# Designing a nanobody against a DUF503 protein

The target is a DUF503 domain-containing protein from Myxococcota, possibly a single domain of a larger protein.

Target sequence: MIQRFCFVKLRDDEVATRGELAELLHAQLTSAGADAVIGLPADDSAARWDLSIVITAASLEAWNALAMLPAMTGVFDELAARSEVVKAWTFDAIR

Starting nanobody (VHH): EVQLVESGGGLVQPGGSLRLSCAASGYIYSIAVMGWYRQAPGKGREFVAAIDSGGSTFYADSVKGRFTISRDNSKNTVYLQMNSLRAEDTAVYYCAALTRDGVSPTYWGQGTQVTVSS

Structure prediction before any mutation:
Amino acid sequence: MIQRFCFVKLRDDEVATRGELAELLHAQLTSAGADAVIGLPADDSAARWDLSIVITAASLEAWNALAMLPAMTGVFDELAARSEVVKAWTFDAIR
Amino acid sequence: EVQLVESGGGLVQPGGSLRLSCAASGYIYSIAVMGWYRQAPGKGREFVAAIDSGGSTFYADSVKGRFTISRDNSKNTVYLQMNSLRAEDTAVYYCAALTRDGVSPTYWGQGTQVTVSS
């Protein structure tokens, strides 16, 4: 099982409505078939970022297939357009 | 800083075959998935097929059994063998690449036209 971690710094003019964007992202990713959890900064330790996105997939191959679907690419292309930075990493979930 | 160049498009009769090629250059080890999208006039871009660095292949339902994606690592080239072509397959075909740290495909070829007509 793998976890895909994405951290997002939004454009300054998108930050005030990030809670609404988080709800929209969750709905869009779920509709595309992704198992996703969206986070907002809980305290100052996370304040460099505006959103976190964690997607769980059965395997790297399952993630690669999901990532190429138009519903997924559409969501992330729109997110990138609203963002200064999107960073992503993939980990094997051990536990 | 990845470049993708498509070739192999053309005019073919229904039931015919074509083989598309996509050659990758530049910082190519960053590529996790290479694939093909297509766009017919007046329509959105749709997924066709992809192959990942581990060799796993993925196909849209509309092309399963007719199209085969493959890769030649020595040439950094991905091929799309298109058999039993139909008029509905007429489109510009684009090669695309998703990098290991990417969230969506960011590298695209120039497109190659495929026309299926009698």

The site combines a helical surface, including target Glu61, Asn64, Ala65, Met68, Pro70, Thr73, Phe76 and Asp77, with strand residues such as Arg4, Val86 and Ala88. Numbering runs sequentially along each chain and follows no antibody scheme.

All structures and outcomes here are computed predictions of the interface, not measurements. Each variant makes a mutation in the nanobody and is compared with the parent sequence, meaning the best design up to that point.

## 1. S104R

S104R, in CDR3, ranks about level with the parent sequence. Ser104 touches target Thr73 and hydrogen-bonds to Asp77, whereas arginine forms a salt bridge with Asp77 and lies against Phe76. An exposed charge pair competes with water, which may be why the exchange brings no net gain. Serine stays.

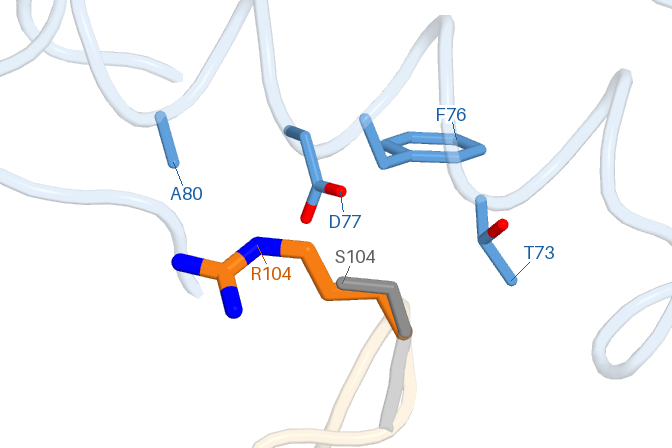
S104R near target Thr73, Phe76 and Asp77, with the old side chain in gray, the new one in orange and target residues in blue. Each close-up shows one of several predicted models, with close polar atoms joined by dashes; the text follows the consensus of the predictions, so the two can differ.

## 2. V33T

With V33T, in CDR1, the predicted effect is strongly negative. Val33 rests against target Asn64 and Met68, but the threonine variant cannot be placed reliably. The two side chains have nearly the same shape, so the likely cost is putting a hydroxyl where a methyl meets the greasy methionine.

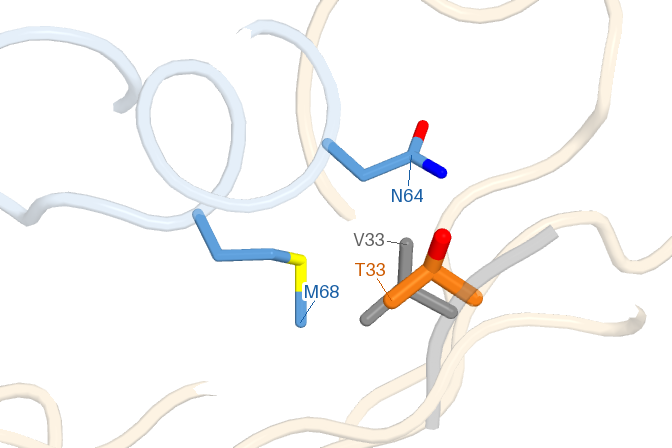
V33T beside target Asn64 and Met68.

## 3. V103D

The CDR3 mutation V103D ranks far lower. Valine nestles against target Phe76 and Val86, while aspartate leaves the binding mode uncertain. Taking a carboxylate out of water and pressing it against these nonpolar residues would be expensive, a plausible reason for the drop.

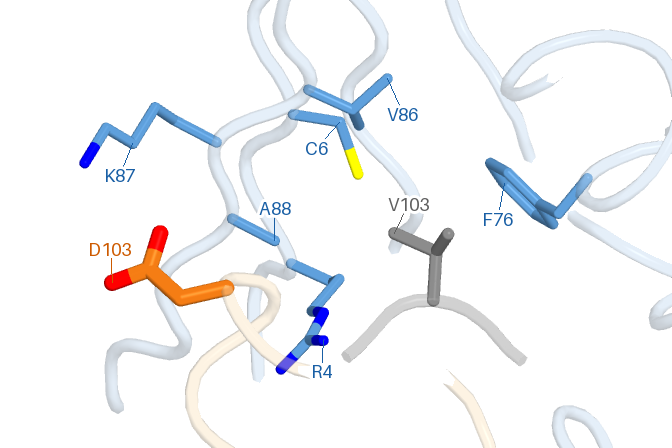
V103D laid onto the parent's pose, near target Arg4, Phe76, Val86 and Ala88.

## 4. F58W

F58W, in CDR2, comes out behind in the prediction. Phe58 covers target Asn64 and Ala65, and tryptophan also reaches Glu61. Nanobody Ser56 gains a hydrogen bond to Glu61, but nanobody Asp52 loses its packing against Asn64. The larger ring seems to buy extra contact by disturbing its neighbors.

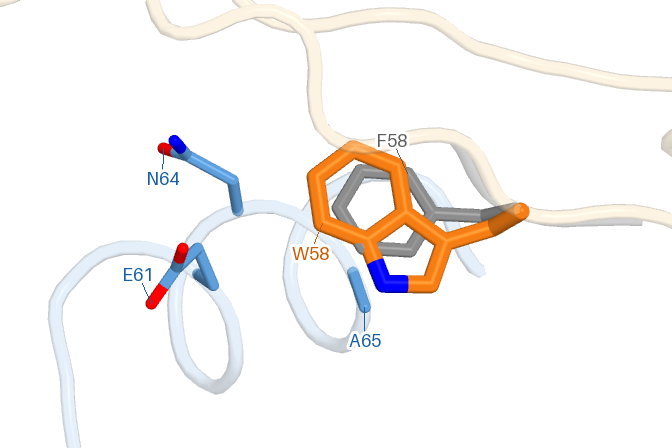
F58W with target Glu61, Asn64 and Ala65.

## 5. I28T

I28T leaves the ranking essentially unchanged. Neither isoleucine nor threonine at this CDR1 position makes lasting contact with the target, so the added polarity probably matters little to the interface. The parent keeps Ile28.

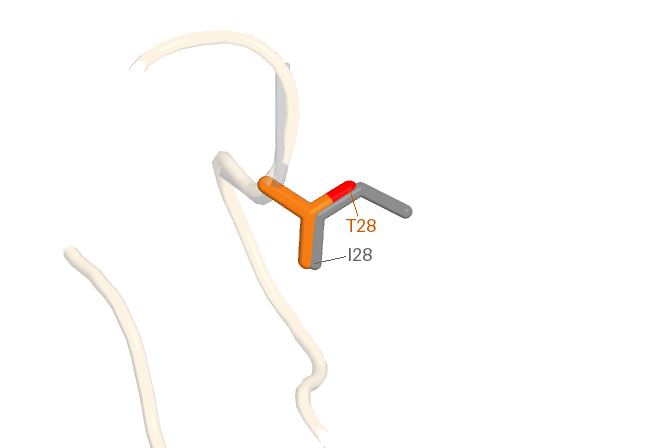
I28T, with no target residue close enough to be drawn.

## 6. R100P

R100P, in CDR3, underperforms in silico. Position 100 hydrogen-bonds to target Arg4 through its backbone, and that bond survives with proline. The contacts do not explain the loss, though proline may restrict the loop unfavorably.

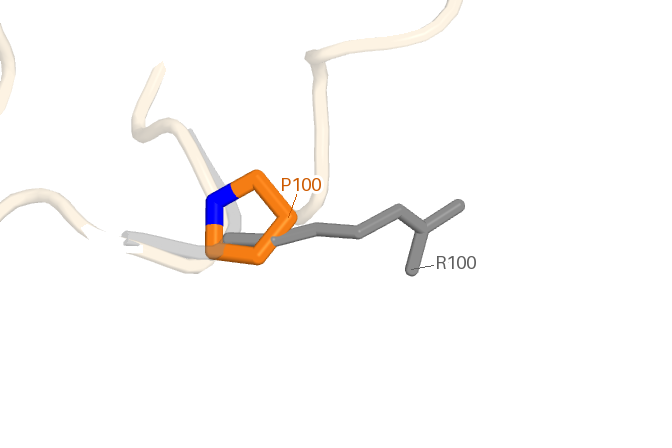
R100P, with no target residue near enough to show.

## 7. F58I

F58I falls far behind in the prediction. Where the phenyl ring spans target Asn64 and Ala65, isoleucine reaches only Ala65. Hydrophobicity alone appears insufficient here, as a branched side chain cannot lie along the helix like a flat ring.

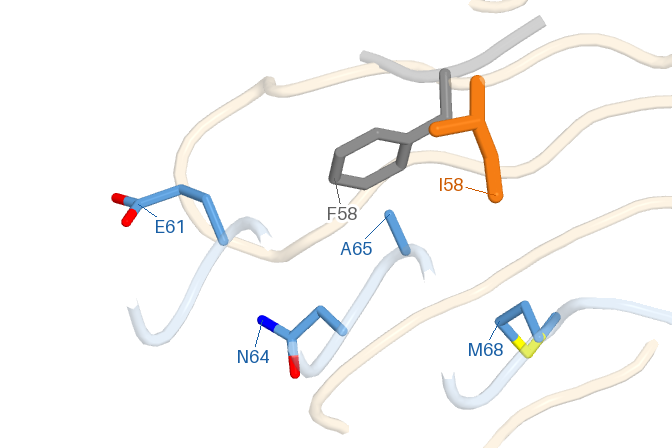
F58I opposite target Glu61, Asn64, Ala65 and Met68.

## 8. G35L

For G35L, in CDR1, the predicted effect is large and negative. Gly35 only grazes target Met68, and with leucine no dependable complex emerges. Glycine's lack of a side chain may be what leaves room for the methionine, so a position can matter despite making little contact.

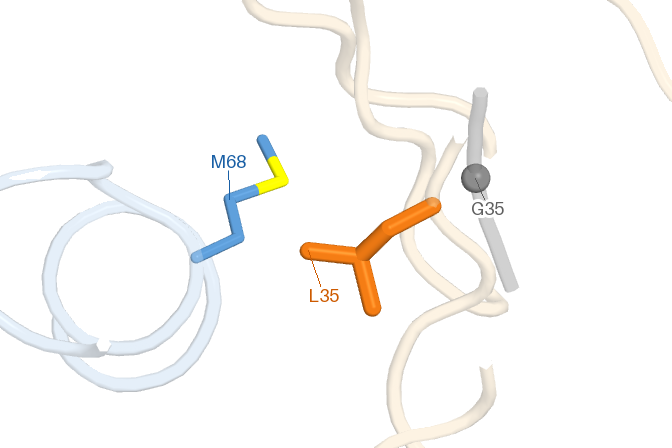
G35L next to target Met68.

## 9. R100K

R100K ranks higher and becomes the parent sequence. Lysine keeps both the positive charge and the backbone hydrogen bond to target Arg4. The contacts give no reason for the gain, although a slimmer, flexible side chain may suit this part of CDR3.

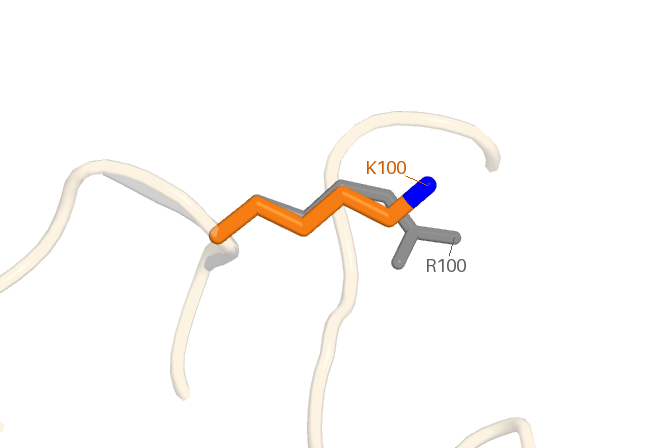
R100K, with no target residue in drawing range.

## 10. L98R

L98R, in CDR3, underperforms badly in silico. Leu98 is part of the hydrophobic lining around target Met68, and the arginine variant finds no convincing placement. A long, charged side chain probably fits poorly there, especially with the target's positive Arg4 nearby.

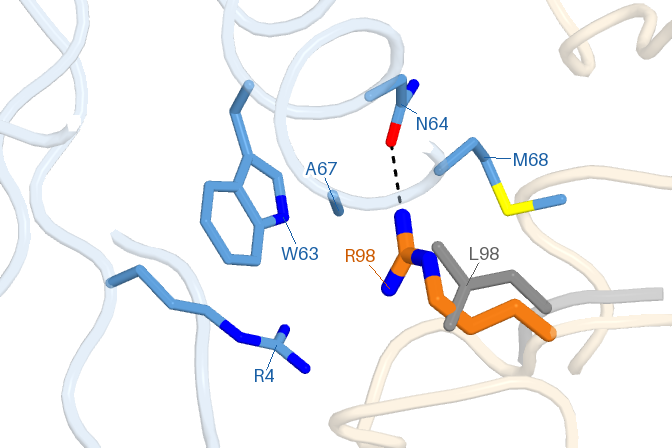
L98R among target Arg4, Trp63, Asn64, Ala67 and Met68.

## 11. L98F

L98F also ranks much lower. Phenylalanine preserves the nonpolar character of leucine's contact with target Met68, yet the pose again becomes unreliable. Together with the arginine result, this suggests that size and shape matter at position 98, whatever the charge.

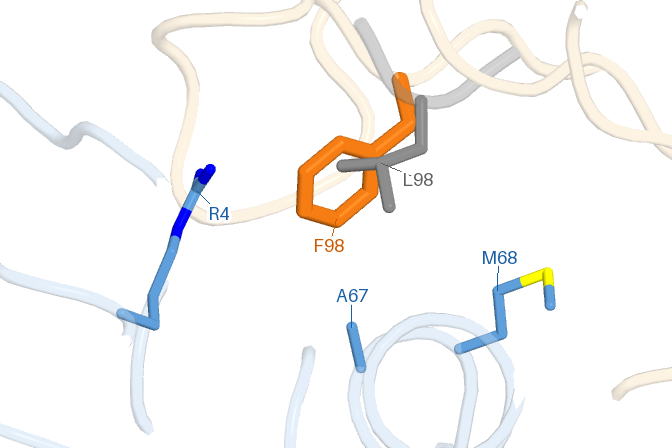
L98F near target Arg4, Ala67 and Met68.

## 12. K100W

With K100W, the nanobody comes out far behind in the prediction. Lys100 bonds to target Arg4 through its backbone, while the tryptophan variant has no trustworthy pose to inspect. Both tryptophan and proline remove the charge and introduce a ring, so a flexible, positive side chain may be preferred.

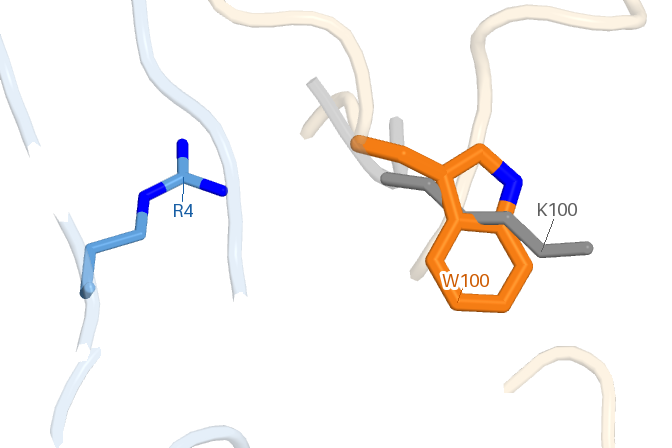
K100W beside target Arg4.

## 13. P105Y

P105Y, in CDR3, has a strongly negative predicted effect. Proline touches target Met68 and Thr73, but tyrosine retains only Thr73.

The changes spread across the nanobody. Framework Tyr37 loses its packing on target Met68 and its hydrogen bond to that residue's backbone, and Val33 leaves target Asn64. Nanobody Phe58 picks up target Met68, Leu69 and Pro70. This looks like a shift of the whole binder, perhaps forced by the bulkier ring.

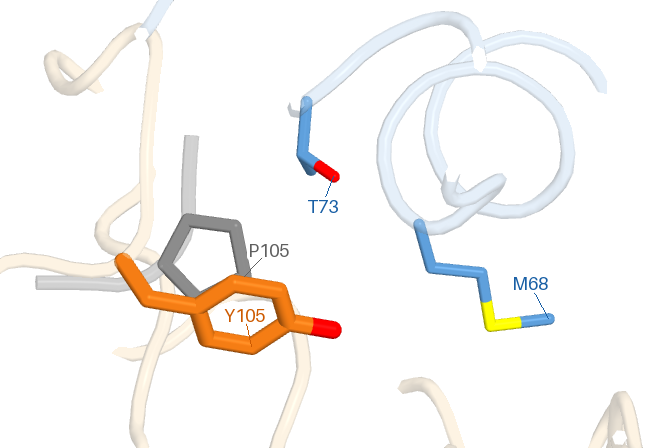
P105Y with target Met68 and Thr73.

## 14. V33I

V33I ranks far below the parent sequence. Isoleucine meets target Asn64 and Met68 just as valine does, so the contacts alone do not account for the drop. Given the threonine result, the position seems to need both valine's size and its nonpolar surface.

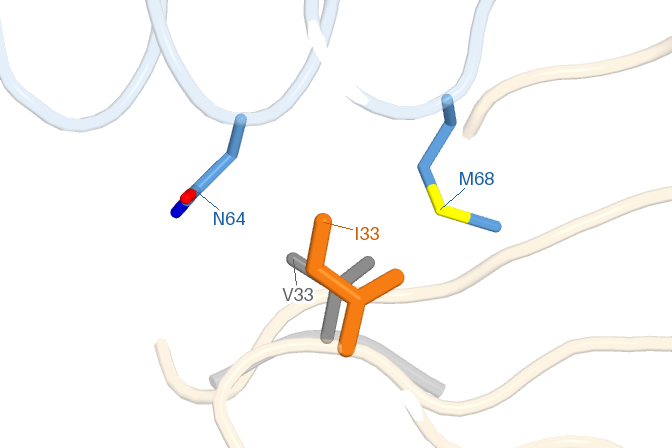
V33I against target Asn64 and Met68.

## 15. D52Y

In CDR2, D52Y underperforms by a wide margin in silico. Asp52 sits against target Asn64 and hydrogen-bonds to it, whereas tyrosine yields no well-defined complex. Its hydroxyl lies at the end of a much longer side chain, probably too far out to replace that bond.

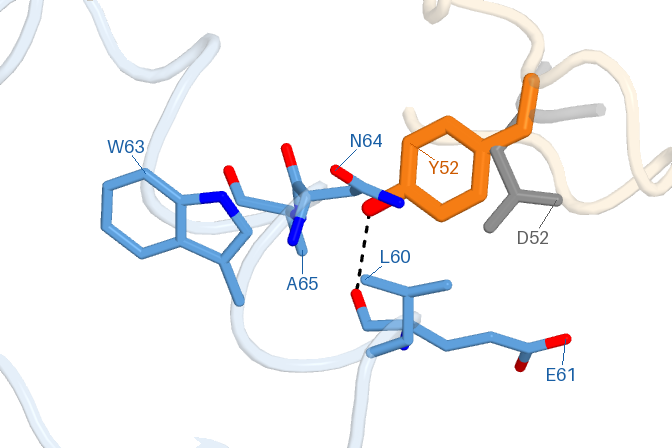
D52Y near target Leu60, Glu61, Trp63, Asn64 and Ala65.

## 16. D52V

D52V likewise ends up far behind in the prediction. Valine touches target Glu61 and Asn64 but cannot make the hydrogen bond. Elsewhere on the nanobody, Phe47 loses target Met68, and Ser56 and Phe58 lose target Glu61. Both replacements suggest that a short, polar partner for Asn64 helps seat the binder.

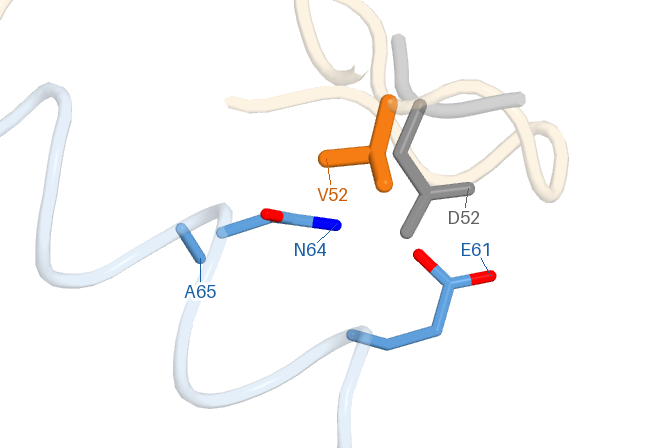
D52V facing target Glu61, Asn64 and Ala65.

## 17. F58Y

The predicted effect of F58Y is sharply negative. In the current parent, Phe58 lies across target Glu61, Asn64 and Ala65. Tyrosine gains a hydrogen bond to the Glu61 backbone but keeps only the Ala65 packing. Satisfying the hydroxyl may pull the ring away from its better position.

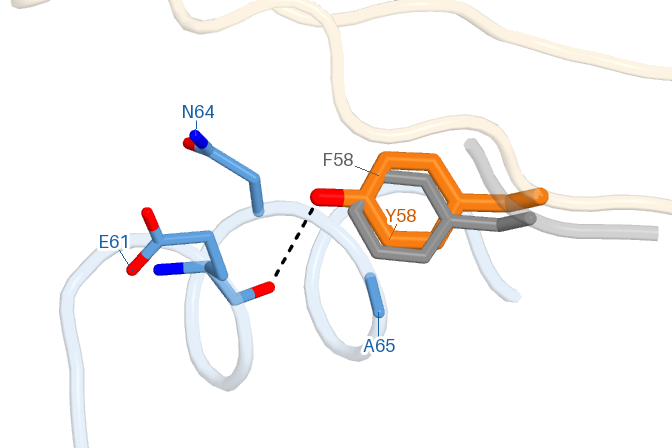
F58Y alongside target Glu61, Asn64 and Ala65.

## 18. D101Q

D101Q, in CDR3, outperforms the parent sequence in silico and is carried forward. Asp101 merely brushes target Arg4 and Ala88, while Gln101 forms a backbone-to-backbone hydrogen bond with Ala88. Because the bond uses main-chain atoms, glutamine probably helps indirectly, letting the loop settle against the target's strand.

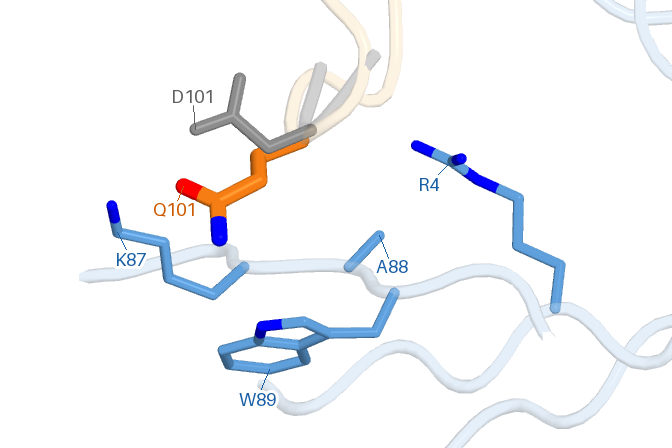
D101Q near target Arg4, Lys87, Ala88 and Trp89.

## 19. F58W

F58W, now in the parent carrying Lys100 and Gln101, again ranks lower. Tryptophan touches target Asn64 and Ala65 but lacks the Glu61 contact that phenylalanine makes here. Since it also fell behind when it did reach Glu61, ring shape is a likelier cause than that contact.

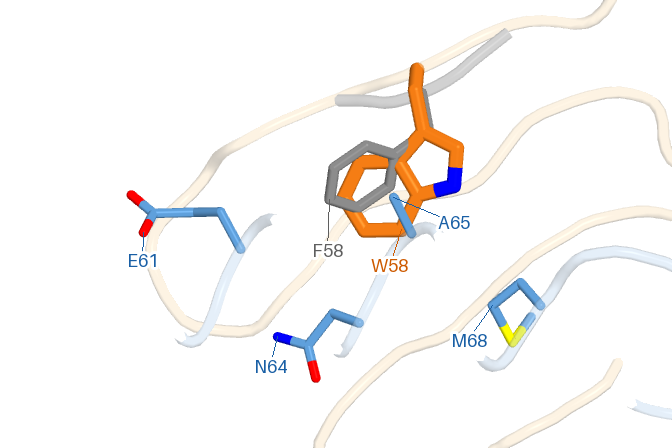
F58W with target Glu61, Asn64, Ala65 and Met68.

## What the target wants from a binder

The best design carries R100K and D101Q. It ranks higher than the starting nanobody, and its predicted interface is moderately confident.

Final sequence: EVQLVESGGGLVQPGGSLRLSCAASGYIYSIAVMGWYRQAPGKGREFVAAIDSGGSTFYADSVKGRFTISRDNSKNTVYLQMNSLRAEDTAVYYCAALTKQGVSPTYWGQGTQVTVSS

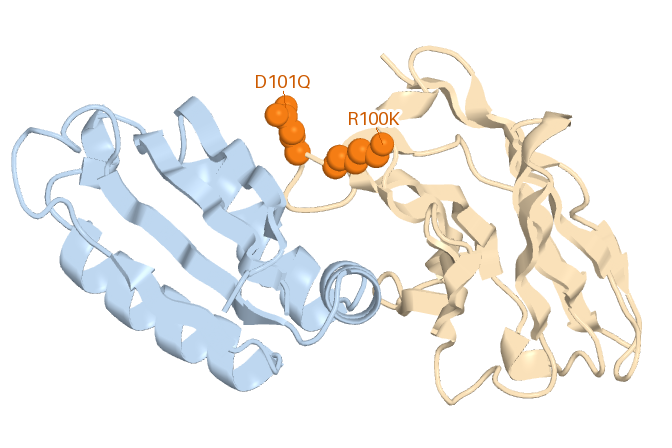
The whole final complex, with the target in pale blue, the nanobody in pale orange and the side chains that differ from the start as orange spheres.

The predictions favor a snug, largely nonpolar cradle for target Met68, formed by nanobody Val33, Tyr37, Phe47, Ala50, Leu98 and Pro105, with Gly35 apparently leaving space. Tyr37 also hydrogen-bonds to the methionine's backbone, though it, Phe47 and Ala50 are untested. Every added bulk or polarity tried in this cradle ranks far lower.

Along the same helix, they favor the short, polar Asp52 as a partner for target Asn64, and a plain phenyl ring at nanobody position 58 over a larger, hydroxylated or branched side chain.

In CDR3, they favor hydrophobic Val103 against target Phe76 and Val86, and either serine or arginine at 104 beside target Asp77. Backbone hydrogen bonds run from nanobody Lys100 and Gly102 to target Arg4, and from Gln101 to target Ala88. The predictions argue against proline or tryptophan at 100, an acid at 103, and giving up close packing for an extra polar contact.